# Reshaping an antibody's interface with a DUF2007 protein

The starting design was an antibody Fv set against a strand and a helix of its target, a DUF2007 domain-containing protein from Cytophagales. All structures and binding effects described here were computed, and none was measured.

Target sequence: MANWQSVFNSANPHQAAIVKDILEERELYPILVNKRDSNYHLGSYEVQVAPDHVIRALKIIEDEIKF

Starting design: VH: EVQLVESGGGLVQPGGSLRLSCAASGYTISDKVMHWVRQAPGKGLEWIGGIRSKHGVIIFSPKFKGRFTISADTSKNTAYLQMNSLRAEDTAVYYCARFHSEDGFAYWGQGTLVTVSS VL: DIQMTQSPSSLSASVGDRVTITCRASSSSSDLYVHWYQQKPGKAPKLLIYSNDKLESGVPSRFSGSRSGTDFTLTISSLQPEDFATYYCQQDDVGFTFGQGTKVEIK

Antibody residues are marked VH or VL, and unmarked residues belong to the target. Numbering runs sequentially along each chain and follows no antibody scheme.

CDR-H2 lay along the target strand at Val7, Phe8 and Asn9. On the helix, VH Lys32, VL Asp31 and VL Asp92 formed salt bridges with Glu62, Arg56 and Lys59, respectively. VH Trp47 and VL Phe96 rested against Ile55, and VH Ile59 against Val54 and Leu58. Each variant was built on, and compared with, the working design, meaning the best one so far.

## VH H55F

VH His55, in CDR-H2, leaned on Phe8 and hydrogen-bonded to Asn9 and the backbone of Phe67. Phenylalanine seemed to leave predicted affinity about where it was, and the change was not kept. The new ring lost the Phe67 bond but reached Ile61, perhaps an even trade.

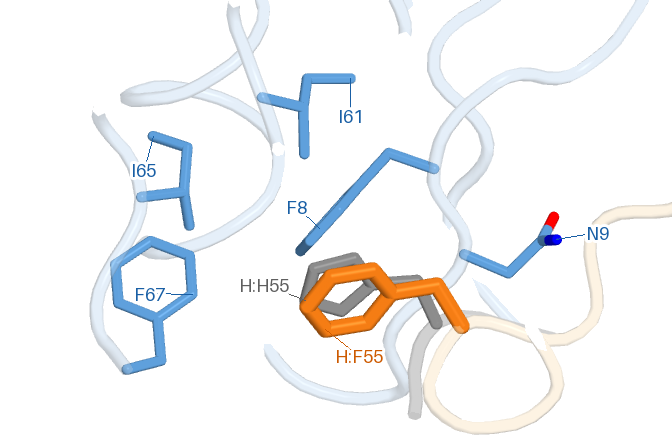
VH H55F near Phe8, Asn9, Ile61 and Phe67, with the old side chain gray, the new one orange and target residues blue. Only one of the repeated predictions is pictured each time, with dashes for its possible hydrogen bonds; some don't hold up in repeat predictions, and the text doesn't count them.

## VH F99E

VH Phe99, in CDR-H3, lay against Lys59. With glutamate there, modelled binding fell far behind the working design. No reliable pose emerged, so the cause was uncertain, although stripping water from a carboxylate can cost more than a nearby lysine repays.

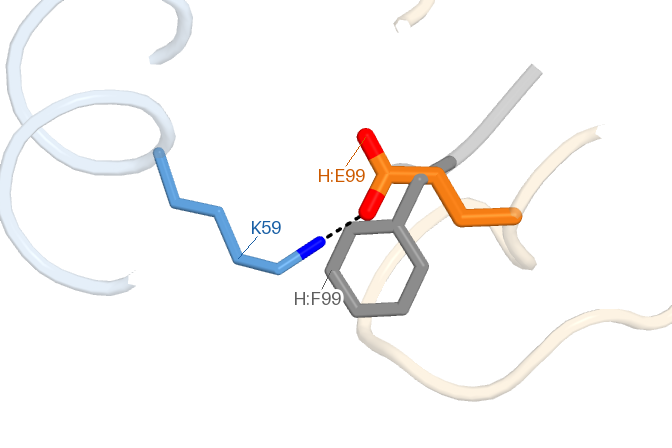
VH F99E beside target Lys59.

## VL G95I

VL Gly95, in CDR-L3, only grazed Ile55. Isoleucine sent predicted binding sharply downward. The complex could not be placed with confidence. Possibly the loop had no room for a branched side chain, or needed a backbone shape that glycine adopts easily.

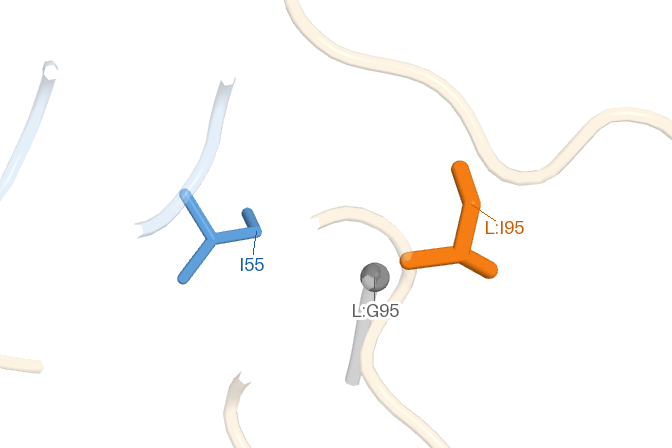
VL G95I laid onto the earlier design's pose, beside target Ile55.

## VH V33I

VH Val33, in CDR-H1, made marginal contact with Glu62. Isoleucine appeared to raise predicted affinity, and it entered the working design. The longer side chain reached Leu58, probably filling a little hydrophobic space. Elsewhere, VH Ile58 gained a backbone hydrogen bond to Gln5, while VH Ile59 lost touch with Val54.

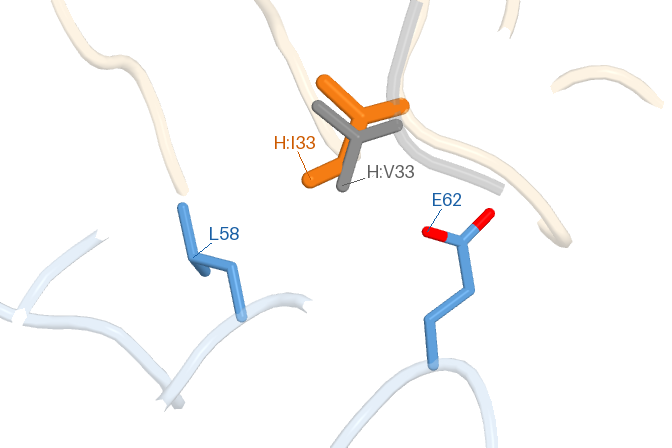
VH V33I with target Leu58 and Glu62.

## VH F99N

VH Phe99 now merely brushed Lys59 and Glu62. Asparagine was a step back from the working design in computed binding, despite a new hydrogen bond to Glu62. Since both polar replacements had fared poorly, the ring may have supported the shape of CDR-H3 in a way its target contacts did not reveal.

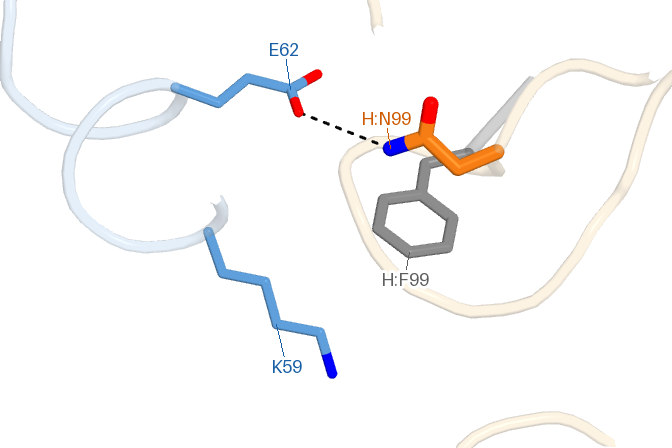
VH F99N with target Lys59 and Glu62.

## VL D92Y

VL Asp92, in CDR-L3, sat against Lys59 and paired with its charge. With tyrosine, expected binding dropped steeply. There was no dependable pose to inspect, but a neutral ring cannot form that salt bridge, which was a likely cause.

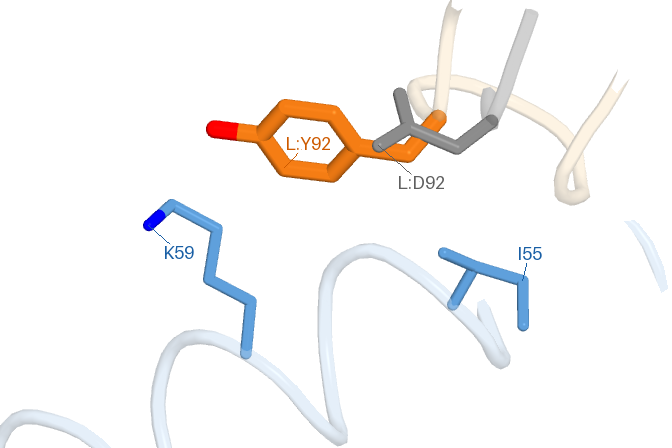
VL D92Y with target Ile55 and Lys59.

## VH H55I

VH His55 still engaged Phe8, Asn9 and Phe67. Isoleucine seemed to leave predicted affinity far lower. It retained the Phe8 contact and the backbone pairing with Asn9, but lost the other Asn9 bond and the bond to Phe67. Phenylalanine had also shed hydrogen bonds without penalty, suggesting that a flat ring fitted here better than a branched chain.

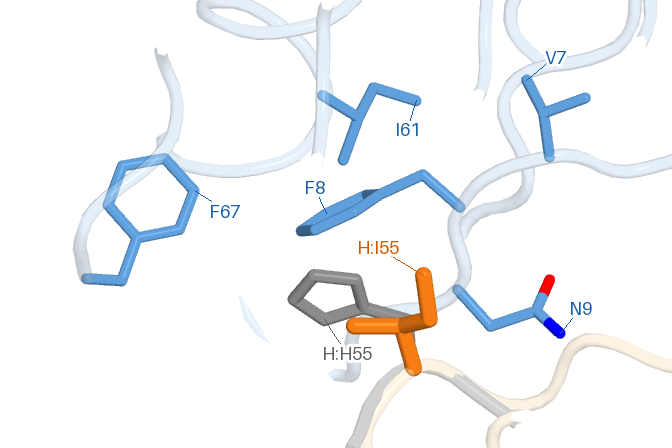
VH H55I among target Val7, Phe8, Asn9, Ile61 and Phe67.

## VH R52F

VH Arg52, in CDR-H2, scarcely reached Ile61 and Glu62. Phenylalanine improved on the working design in modelled binding and was carried forward. Its ring settled on both residues, and VH Ile33 gained packing and a backbone hydrogen bond with Glu62, though VH His55 lost its Phe67 bond. Arginine had formed no salt bridge here, so a rigid ring probably made better use of the helix surface.

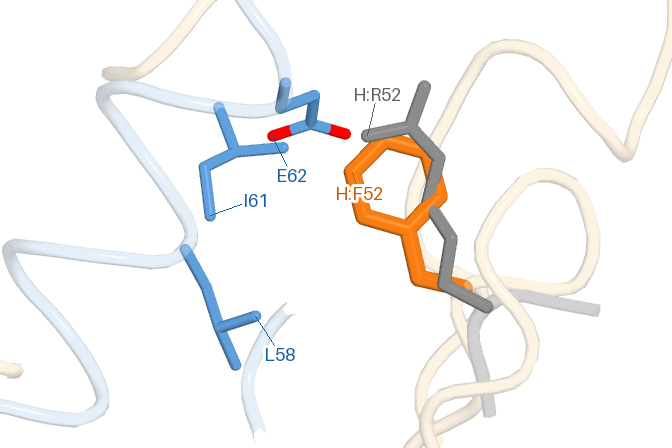
VH R52F with target Leu58, Ile61 and Glu62.

## VH H55F alongside VH Phe52

In the updated design, VH His55 touched Phe8 and Ile61 and bonded to Asn9. Phenylalanine moved predicted binding in neither direction and was set aside. It preserved those contacts and added Ile65, but the extra contact apparently contributed little.

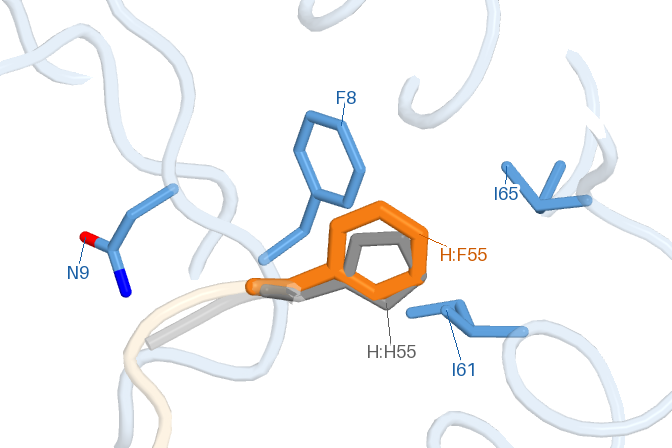
VH H55F with target Phe8, Asn9, Ile61 and Ile65.

## VH K32R, H55F and G56S

This variant changed VH Lys32 in CDR-H1, which now touched Glu62 without a salt bridge, along with VH His55, on Phe8, Asn9 and Ile61, and VH Gly56, whose backbone bonded to Asn9. Together the changes appeared to leave predicted affinity higher, and all three joined the working design.

VH Arg32 formed a salt bridge with Glu62, while VH Phe55 and VH Ser56 kept their predecessors' contacts. In CDR-H3, VH His100 met Glu62 and hydrogen-bonded to Asp63, and VH Ser101 reached Lys59. Meanwhile VH Phe52 left Ile61, and VH Phe99 left Lys59. The new polar contacts on the helix may have helped, but no single change could be credited.

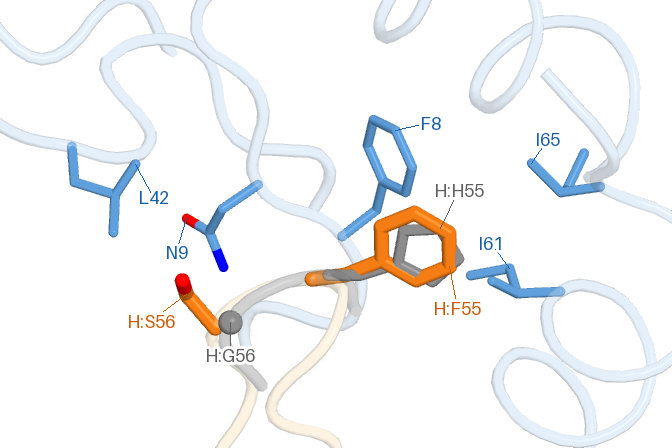
VH H55F and G56S with target Phe8, Asn9, Leu42, Ile61 and Ile65.

## VH R32H, VH S101W and VL D92Y

VH Arg32 paired with Glu62, VH Ser101 touched Lys59, and VL Asp92 held that lysine through a salt bridge and a backbone hydrogen bond. Histidine, tryptophan and tyrosine in their places brought a large regression in computed binding.

VH His32 made only a hydrogen bond to Glu62, VH Trp101 spread over Ile55, Leu58 and Lys59 and bonded to Glu62, and VL Tyr92 rested on Ile55. A salt bridge from VL Asp93 to Arg56 also vanished. The added packing seemingly could not make up for the lost charge pairs, though the individual effects were not separable.

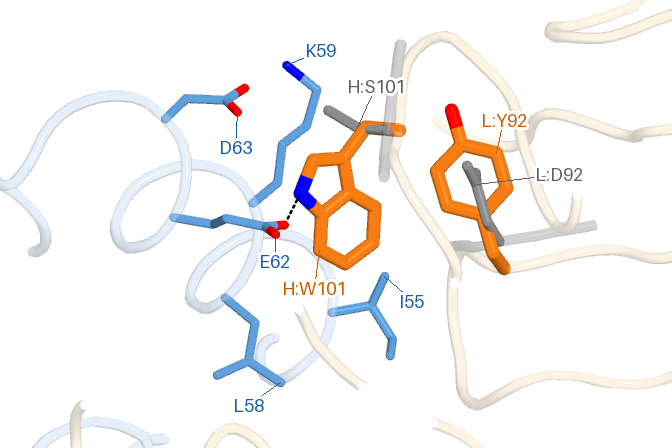
VH S101W and VL D92Y with target Ile55, Leu58, Lys59, Glu62 and Asp63.

## VL D92I

Here VL Asp92, the partner of Lys59, was changed alone. Isoleucine turned predicted binding strongly downward. It only skimmed Ile55, and VH His100 and VH Ser101 lost their helix contacts, although others appeared, including a salt bridge from VH Arg32 to Asp63. As with tyrosine, the missing negative charge beside Lys59 was the likeliest explanation.

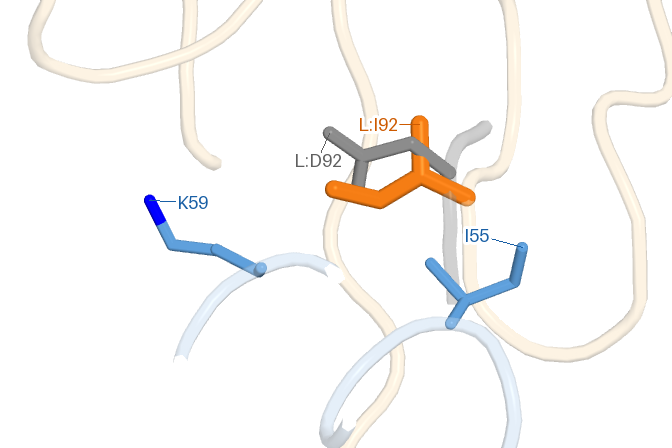
VL D92I with target Ile55 and Lys59.

## VH F52Y

VH Phe52 rested on Glu62. Tyrosine seemed to leave expected affinity much the same, so phenylalanine stayed. The new ring made the same contact, and its hydroxyl apparently found no partner on the target.

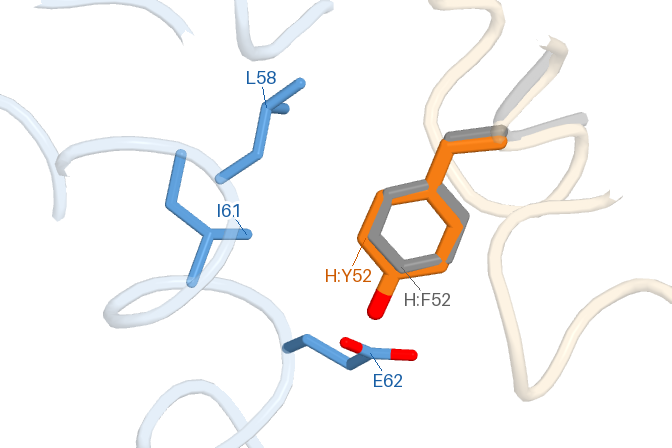
VH F52Y with target Leu58, Ile61 and Glu62.

## VH V57L

VH Val57, in CDR-H2, lay against Ser6 and Val7. Leucine fell far short of the working design in modelled binding. It touched the same residues, but VH Phe55 lost its backbone pairing with Asn9, VH Ile59 left Gln5, and VH His100 left Glu62. Valine favors extended backbones, and the longer leucine may have pushed the loop out of line with the target strand.

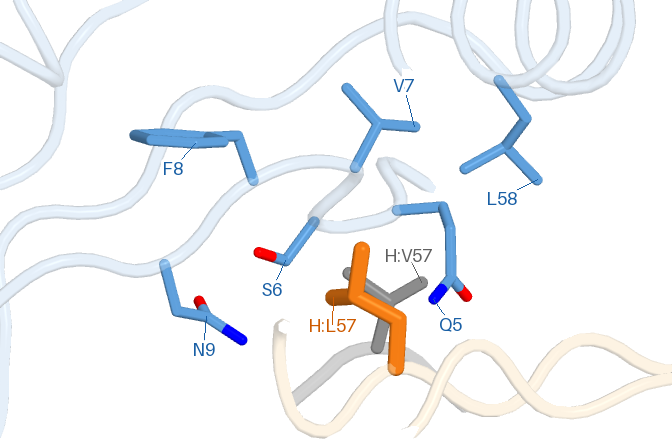
VH V57L with target Gln5 through Asn9 and Leu58.

## VH F52G

This change removed the VH Phe52 ring that lay on Glu62. The predicted direction of binding was downward. Glycine made no lasting target contact, and neighboring contacts shifted, with the backbone bond to Gln5 passing from VH Ile58 to VH Phe60. The ring probably both covered the helix and steadied CDR-H2.

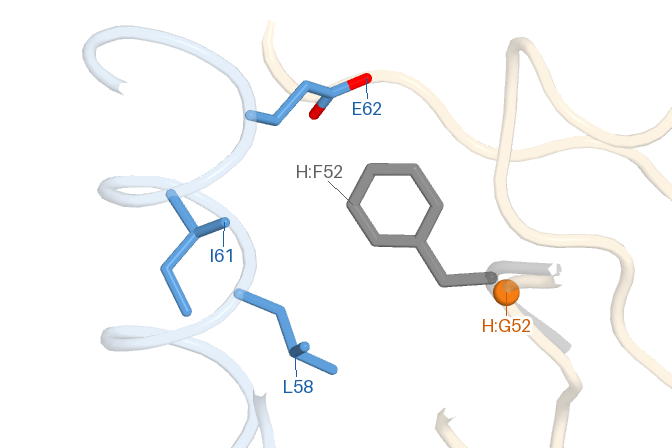
VH F52G with target Leu58, Ile61 and Glu62.

## VH D31E, VL D31E and VL F96H

VH Asp31 hardly met Glu62, VL Asp31 in CDR-L1 formed a salt bridge with Arg56, and VL Phe96 in CDR-L3 covered Ile55. Changing all three appeared to leave predicted affinity where it was, and none was kept.

VH Glu31 had no stable contact, VL Glu31 touched Arg56 without the bridge, and VL His96 stayed on Ile55. VH Asp103 gained a salt bridge to Lys59 as VH His100 and VH Ser101 lost their contacts, so gains and losses may have cancelled.

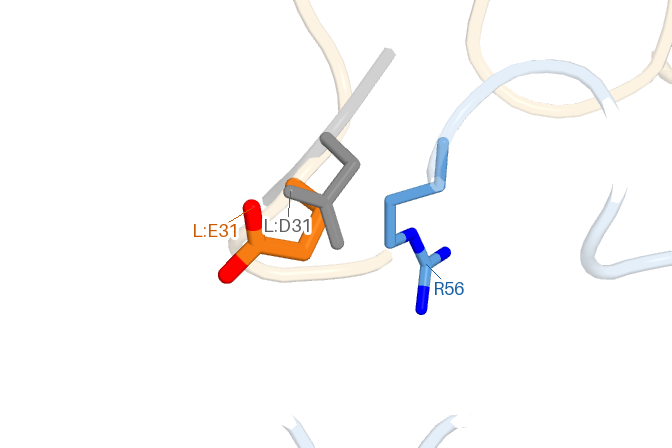
VL D31E beside target Arg56.

## VL D31N

VL Asp31, paired with Arg56, was changed to its neutral counterpart. Computed binding was about level with the working design, which was retained. Asparagine still lay against Arg56 without the salt bridge. That charge may have been dispensable because VL Asp93 also paired with the arginine.

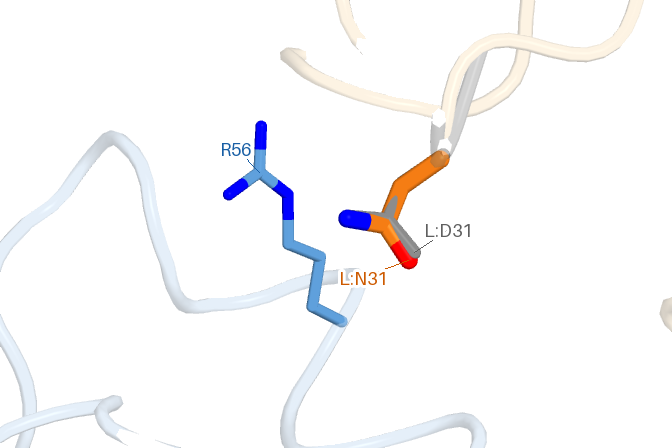
VL D31N beside target Arg56.

## The resulting design

The best design overall carried VH K32R, V33I, R52F, H55F and G56S, with VL unchanged. Its predicted binding was far better than that of the starting design, and its interface was modelled with confidence.

Final design: VH: EVQLVESGGGLVQPGGSLRLSCAASGYTISDRIMHWVRQAPGKGLEWIGGIFSKFSVIIFSPKFKGRFTISADTSKNTAYLQMNSLRAEDTAVYYCARFHSEDGFAYWGQGTLVTVSS VL: DIQMTQSPSSLSASVGDRVTITCRASSSSSDLYVHWYQQKPGKAPKLLIYSNDKLESGVPSRFSGSRSGTDFTLTISSLQPEDFATYYCQQDDVGFTFGQGTKVEIK

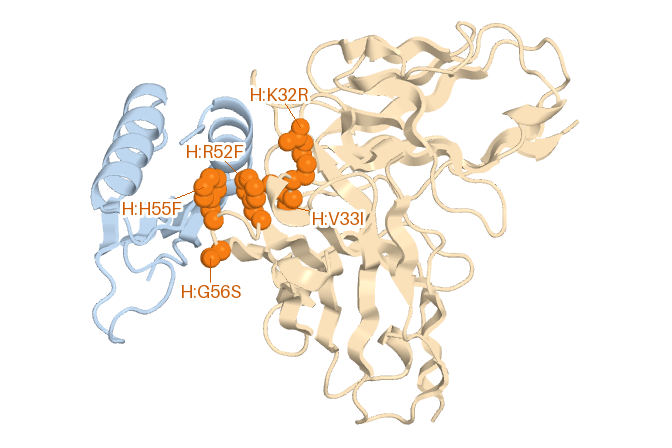
The whole final complex, with the target pale blue, the binder pale orange and side chains that differ from the start as orange spheres.

## What the target wanted from a binder

Along the helix, the predictions favored an acid at VL 92 facing Lys59, isoleucine at VH 33 against Leu58, and phenylalanine or tyrosine at VH 52 over Glu62. Arginine at VH 32, paired with Glu62, was favored as part of a combination with VH Phe55 and VH Ser56. The charge at VL 31 appeared optional.

Along the strand, they favored keeping CDR-H2 hydrogen-bonded through its backbone to Asn9, with a flat histidine or phenylalanine ring at VH 55 and a compact valine at VH 57.

The predictions argued against bulky neutral residues at VL 92, isoleucine at VH 55, leucine at VH 57 and glycine at VH 52. They also favored keeping VH Phe99 and VL Gly95, whose sparse target contacts did not make them safe to replace.